The target was an OmpR/PhoB-type domain-containing protein from Klebsiella.

Target sequence: MLEEESVCHSEPTLYTIEGNIHFCPNENTLRNVIDGRTVTLLSTASECFKILIENQGRVISRDEMKELVWGKRGVIVSSNTFYQNMLNLRRGLKKVGAGKRLISTHYGKGVTIDNGLDITPIVTSVSNCSNL

Starting minibinder sequence: SLSYKERAEILLEKAIREKSSNDGDEIVYYASKAGASKDTIESYKDLLKLLTSDDLQAEINFVEFIKEEVDDERFIKVINLFLEASREELKKRQ

The predicted pose of the binder on its target:
């Protein structure tokens, strides 16, 4: 009955970004821990961000992102949906004080997060980032 | 190898033939790097007239997405030409 509780420990509940910004995938939130600014992302924009973080340094194409976020659910989406989510993400990051180049565009190829950025995953036994 | 202007022109011809915004990101990037000649802007406007309203909105969202990444004043000026053209076309449909 309780043997599989360790599954909760296999996924990060929080990412720290350059020390000052906390991203909580489960709550779809970005928070600047210095000044308390907080933004809630579209849930699918949050999923896009998690994918970019988990593949830091690799260029993720528009078609690949559409498959990973929407295609896995059997949903076919237009480029409008993709760019709407990417804009929501970039604007959310800007509002909490992240650098505008955190997400880099490789035109005709896709988007990426540079390997030089300090992104640290944090795994807790509590799945709610609001108590950290 | 092909200049940025030639790459933009080839992609524009393909996009117009296919009535597709799939290459819109490369078109705007290459045309902006080339300084966006008057001919290139007019060809882009021709493409916009062929797009569905959903694809036109996608183009606007993309151009806004890259504008927030760019610091170069000359590049921003060219990006705004593409953005203005896209918004004007969408407005005609309302």
């Amino acid at each position: 009955m309780l043997e599989e509780e360790s599954v909760c420990h296999s996924e990060p509940t929080l990412y720290t970004i350059e020390g000052n910004i906390h991203f909580c995938p489960n709550e779809n939130t970005l928070r600047n821990v210095i000044d308390g600014r907080t933004v809630t992302l579209l849930s699918t924009a949050s999923e896009c961000f998690k994918i970019l973080i988990e593949n830091q340094g690799r260029v993720i194409s528009r078609d690949e992102m559409k498959e990973l976020v929407w295609g896995k659910r059997g949903v076919i989406v237009s480029s409008n949906t993709f760019y709407q989510n990417m804009l929501n993400l970039r604007r959310g990051l800007k509002k909490v004080g992240a650098g505008k180049r955190l997400i880099s565009t490789h035109y005709g190829k896709g988007v990426t997060i540079d390997n030089g950025l300090d992104i640290t995953p944090i795994v807790t036994s509590v799945s709610n980032c609001s108590n950290l | 190898s092909l200049s940025y202007k030639e790459r933009a022109e080839i992609l524009l011809e393909k996009a117009i033939r296919e009535k597709s915004s799939n290459d819109g990101d490369e078109i705007v990037y290459y045309a902006s790097k080339a300084g966006a000649s008057k001919d290139t802007i007019e060809s882009y406007k021709d493409l916009l007239k062929l797009l569905t309203s959903d694809d036109l909105q996608a183009e606007i969202n993309f151009v806004e997405f890259i504008k927030e990444e760019v610091d170069d004043e000359r590049f921003i000026k060219v990006i705004n030409l593409f953005l203005e053209a896209s918004r004007e076309e969408l407005k005609k449909r309302q």

All structures and binding outcomes described here were computed, not measured.

## Design 1: A58G/E64V

Judged against the starting binder, the A58G/E64V variant had a firmer predicted hold on the target. Both mutations lay in binder helix 4. A58 had rested against target S79 and N80, which glycine only grazed. V64 kept the contact with target L87, a natural partner for a nonpolar side chain, but gave up the salt bridge to target R91.

Binder F65 and I66 also gained contacts with target Y83 and T105, respectively. Removing the methyl group at 58 may have let the helix settle closer, although neither mutation was tested alone. This design became the baseline.

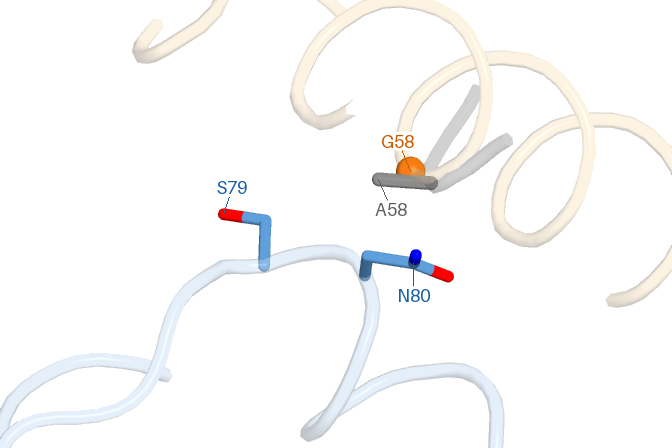
A58G beside target S79 and N80, with the old side chain in gray, the new one in orange and target residues in blue. In every panel, a dashed line is a polar contact in that particular model; some don't hold up in repeat predictions, and the text doesn't count them.

## Design 2: D25E/F75E

Built from the baseline, D25E/F75E was predicted to be the stronger binder. In helix 2, D25 had formed a salt bridge with target R62 and a hydrogen bond to the backbone of target G108. Glutamate, one carbon longer, kept both, lay against target R62 and Y107, and hydrogen-bonded to target Y83. In helix 5, F75 had only brushed Y107, and E75 made no lasting contact. The extra reach at 25 seemed the likelier cause, and both mutations entered the baseline.

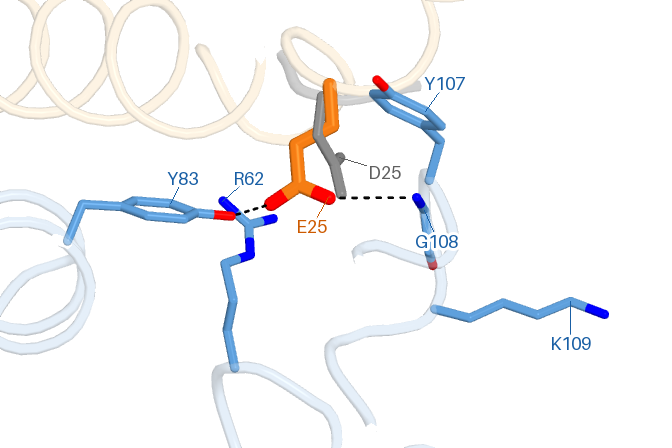
D25E among target R62, Y83, Y107 and G108.

## Design 3: E25Q/F65M

Introducing E25Q/F65M brought a steep decline in predicted binding. Neutral Q25 lost the salt bridge to target R62 and the hydrogen bond to target Y83. In helix 4, the F65 ring had nestled among target Y83, M86, L87 and R90, and the flexible methionine no longer touched L87. Lost charge pairing and poorer packing could both have contributed. The baseline was unchanged.

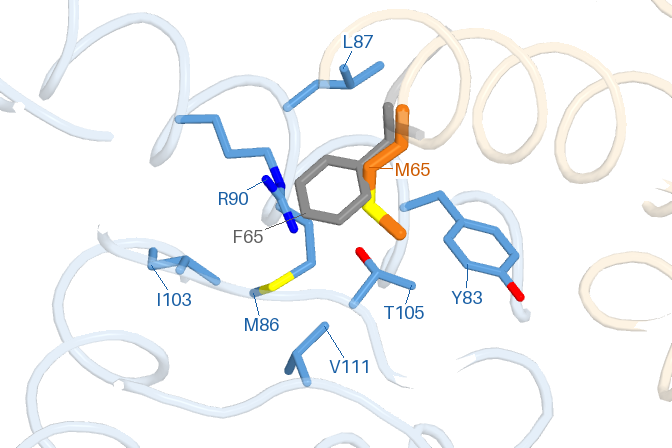
F65M with target Y83, M86, L87 and R90.

## Design 4: G58S/E69D

G58S/E69D was computed to be a severe impairment. E69, in helix 4, had paired with target R90 and formed hydrogen bonds with target T105 and R101. The shorter aspartate kept only its interactions with R90, suggesting that this position needed length as well as charge. S58 gained a hydrogen bond to the backbone of target N80, but binder D54 lost its bonds to target S78 and N80. Neither mutation was kept.

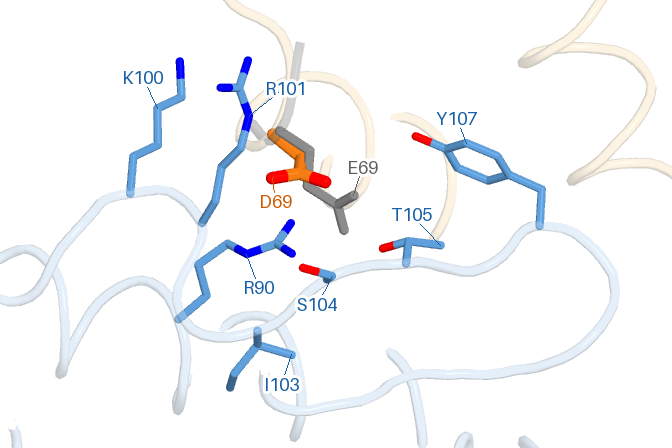
E69D near target R90, R101, S104 and T105.

## Design 5: F65Y/E69Q

With F65Y/E69Q, modelled binding deteriorated relative to the baseline. Y65 retained the ring's packing partners and added a hydrogen bond to target T105, but lost its backbone bond to target R90. Q69 still bonded to the T105 side chain but, being uncharged, could not form a salt bridge with R90. The tyrosine's new bond apparently did not repay these losses, and the pair was dropped.

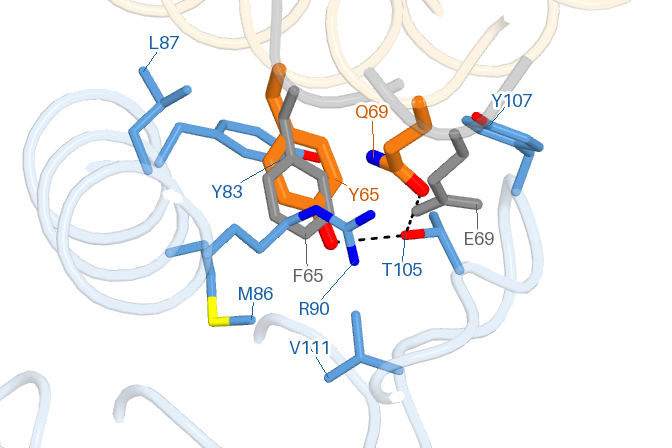
F65Y/E69Q with target Y83, L87, R90 and T105.

## Design 6: E25Y/E68W

Compared with the baseline, E25Y/E68W had a far looser predicted hold. E25 had paired with target R62, and E68, in helix 4, with target R91. Bulky neutral rings could not supply those salt bridges, a plausible reason for the drop. The variant could not be placed reliably on the target, so its contacts were unknown, and it was set aside.

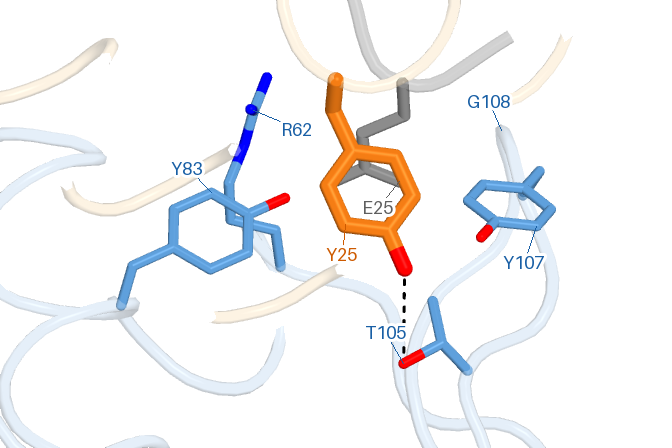
E25Y with target R62, Y83, Y107 and G108.

## Design 7: N61T/F65E

The N61T/F65E variant was expected to bind more weakly than the baseline. In helix 4, T61 preserved the hydrogen bond to target N80 and added one to target Q84, while losing touch with target L87. E65 gained a salt bridge to target R90 but abandoned target Y83, M86 and L87. A charge was probably a poor substitute for a ring on this nonpolar patch. The baseline stood.

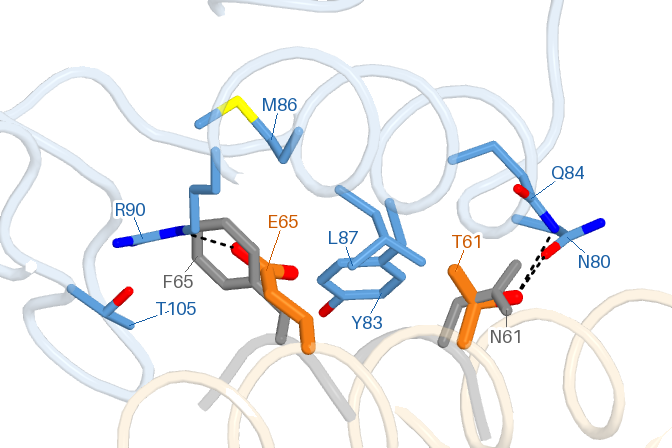
N61T/F65E beside target N80, Y83, Q84 and R90.

## Design 8: D54H/V64S

Introducing D54H/V64S produced a large fall in computed binding. D54, in helix 4, had hydrogen-bonded to target S78 and N80; histidine touched both but bonded only to S78. S64 still met target L87, though with less nonpolar surface than valine. Binder N61 also lost contact with L87, and binder E69 its backbone bond to target R101. These modest changes did not fully explain so large a fall. Both mutations were discarded.

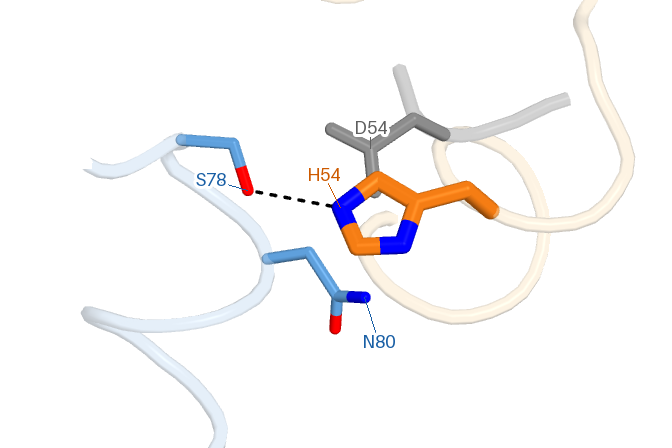
D54H next to target S78 and N80.

## Design 9: E26M/E75F

E26M/E75F came out as a predicted improvement. In helix 2, E26 had contacted only target G108, whereas methionine also reached target Y107. The restored F75 now lay against that same tyrosine. Surrounding its ring with nonpolar side chains plausibly helped, although the two contributions could not be separated. This design became the baseline.

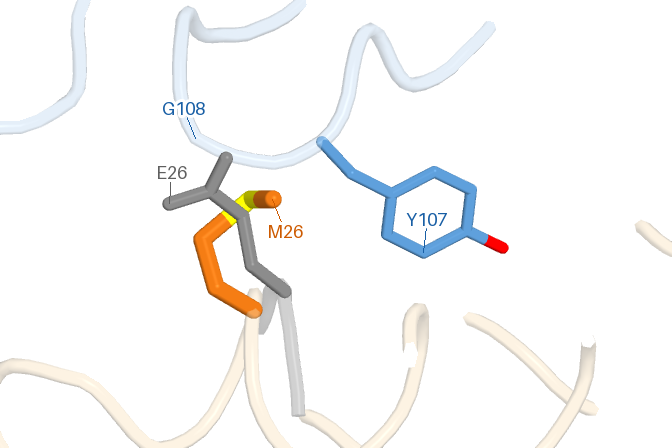
E26M beside target Y107 and G108.

## Design 10: N61A/F65E

With N61A/F65E, predicted binding deteriorated sharply against the new baseline. No dependable bound structure emerged, so only the old contacts could be interpreted. Alanine lacked the amide with which N61 had bonded to target N80, and glutamate replaced a ring that had touched target Y83, M86, L87, R90 and V111. Losing both anchors may have unseated helix 4. Neither mutation was carried forward.

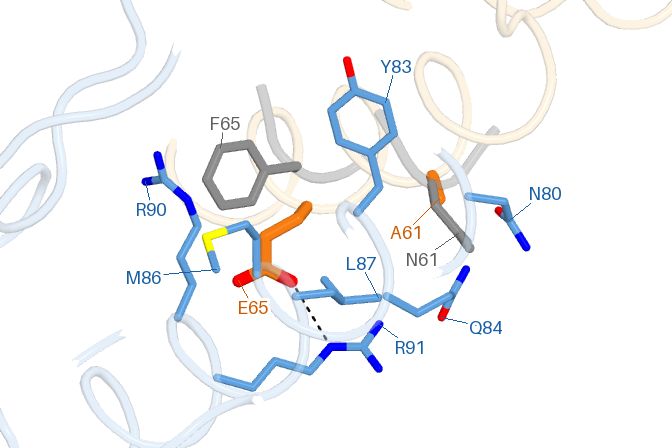
N61A/F65E with target N80, Y83, M86, L87 and R90.

## Design 11: F65Y/E69Q

Tried again on the current baseline, F65Y/E69Q gave a looser modelled hold. As before, Y65 gained a hydrogen bond to target T105, while Q69 lost the salt bridge to target R90 and the bond to the T105 backbone. Y65 also lacked the phenylalanine's contact with target V111. The exchange was thus unfavorable in both backgrounds, and the baseline stayed.

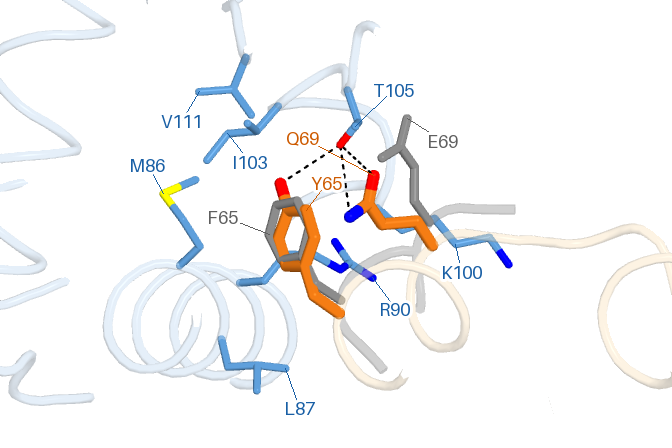
F65Y/E69Q among target M86, R90, T105 and V111.

## Design 12: M26W/E68D

Made from the baseline, M26W/E68D was predicted to be a much weaker binder. W26 touched target Y107 and G108 just as methionine had, so its bulk brought no new partners. The shorter D68 lost the salt bridge to target R91 and leaned on target R90 instead. Insufficient reach at 68 was a reasonable explanation, but a cost from tryptophan could not be excluded. The pair was dropped.

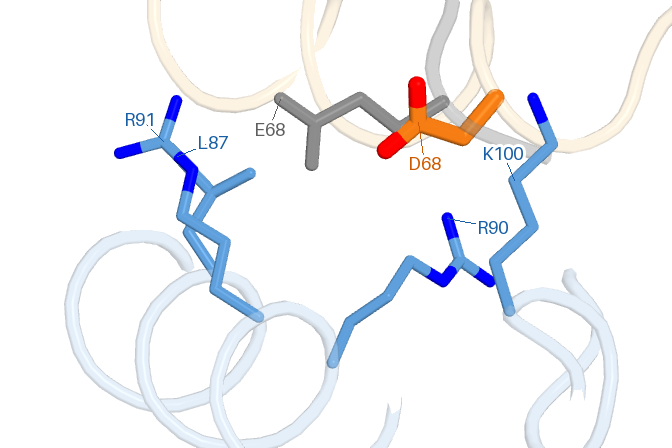
E68D near target L87, R90 and R91.

## Design 13: G58Y/F65Y

Introducing G58Y/F65Y led to a large decline in expected binding. Y58 pressed against target S79, N80 and Y83 and hydrogen-bonded to target R62. Y65 added a bond to target R90 but lost target V111. Meanwhile, binder D54 lost its bonds to target S78 and N80, as it had in the design containing S58. Bulk at 58 may therefore have displaced this part of the helix, costing more than the new contacts returned. The baseline was retained.

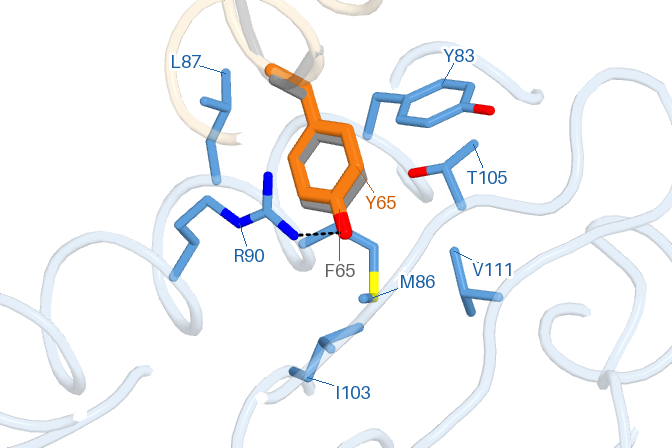
F65Y with target Y83, M86, L87, R90 and V111.

## Design 14: E25Q/Y29R

E25Q/Y29R was a predicted impairment. Q25 kept its hydrogen bonds to target Y83 and G108 but again lost the salt bridge to target R62. In helix 2, R29 touched target Y107 as Y29 had, although binder F62 lost its own contact with that ring. Either the missing charge or the altered packing around Y107 could have been responsible, and neither mutation was kept.

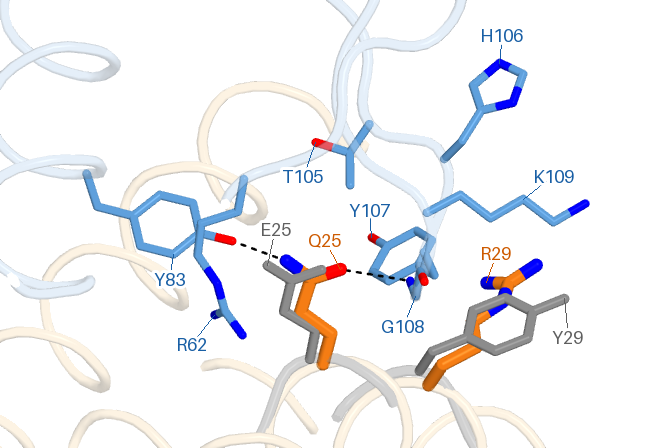
E25Q/Y29R beside target R62, Y83, Y107 and G108.

## Design 15: N61D/F62K

With N61D/F62K, computed binding fell far below the baseline. D61 lost the hydrogen bond to target N80 and only skimmed target Q84 and L87. F62, in helix 4, had spanned target Y83 and Y107. Lysine kept Y83 and bonded to target S79, but left Y107 and put a positive charge near target R62, where repulsion was likely. The design was set aside.

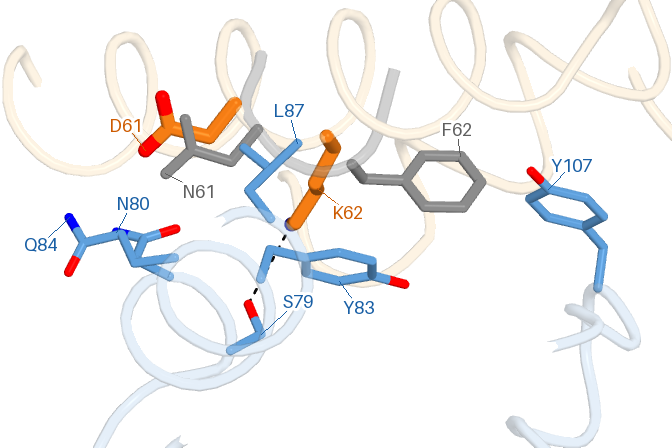
N61D/F62K among target S79, N80, Y83 and Y107.

## Design 16: N61A/F65Y

Against the baseline, the predicted hold of N61A/F65Y was far looser. A61 still touched target Y83 but lost target N80 and L87. Y65 gained a hydrogen bond to target R90 while losing target V111, and binder F75 came away from target Y107. The missing amide at 61 and the added hydroxyl at 65 may both have hurt. The baseline remained in place.

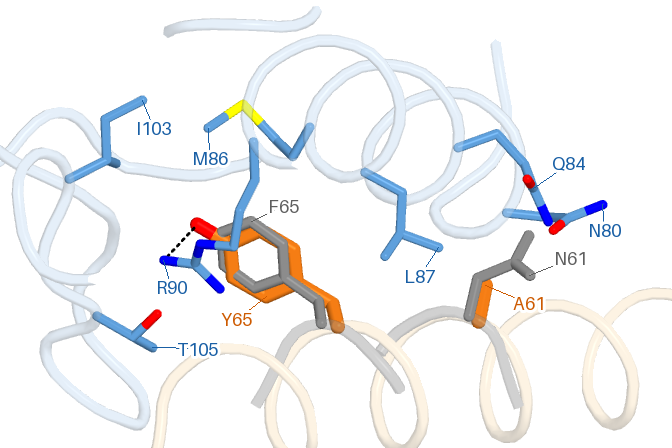
N61A/F65Y with target N80, M86, L87 and R90.

## The final design and what the target favored

Design 9 was the best overall, with far better predicted binding than the start and a confidently modelled interface. It carried D25E/E26M/A58G/E64V, position 75 having returned to phenylalanine.

Final sequence: SLSYKERAEILLEKAIREKSSNDGEMIVYYASKAGASKDTIESYKDLLKLLTSDDLQGEINFVVFIKEEVDDERFIKVINLFLEASREELKKRQ

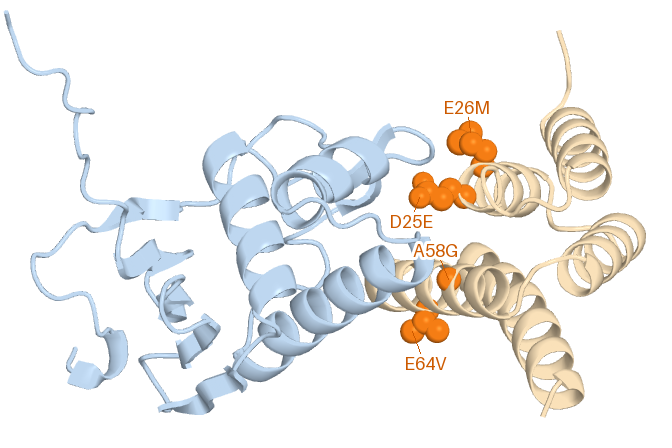
The final complex, with the target in pale blue, the binder in pale orange and the side chains that differ from the start as orange spheres.

Because mutations came in pairs, preferences at single positions remained inferences. The predictions favored a nonpolar center, with binder F65 on the target patch of Y83, M86, L87 and V111, and binder V64 beside L87. They also favored nonpolar or aromatic side chains around target Y107, supplied by binder M26, Y29, F62, I66 and F75.

Around this center, the predictions favored glutamates, which offered both charge and reach: binder E25 for target R62, E68 for target R91, and E69 for target R90 and T105. Near target S78 to N80, they favored hydrogen bonds from binder D54 and N61, with glycine leaving room at 58.

The binder changes to avoid, on these predictions, were shortening or neutralizing those glutamates, replacing D54 or N61, adding bulk at 58, placing a positive charge at 62, and exchanging F65 for a charged, flexible or hydroxyl-bearing side chain.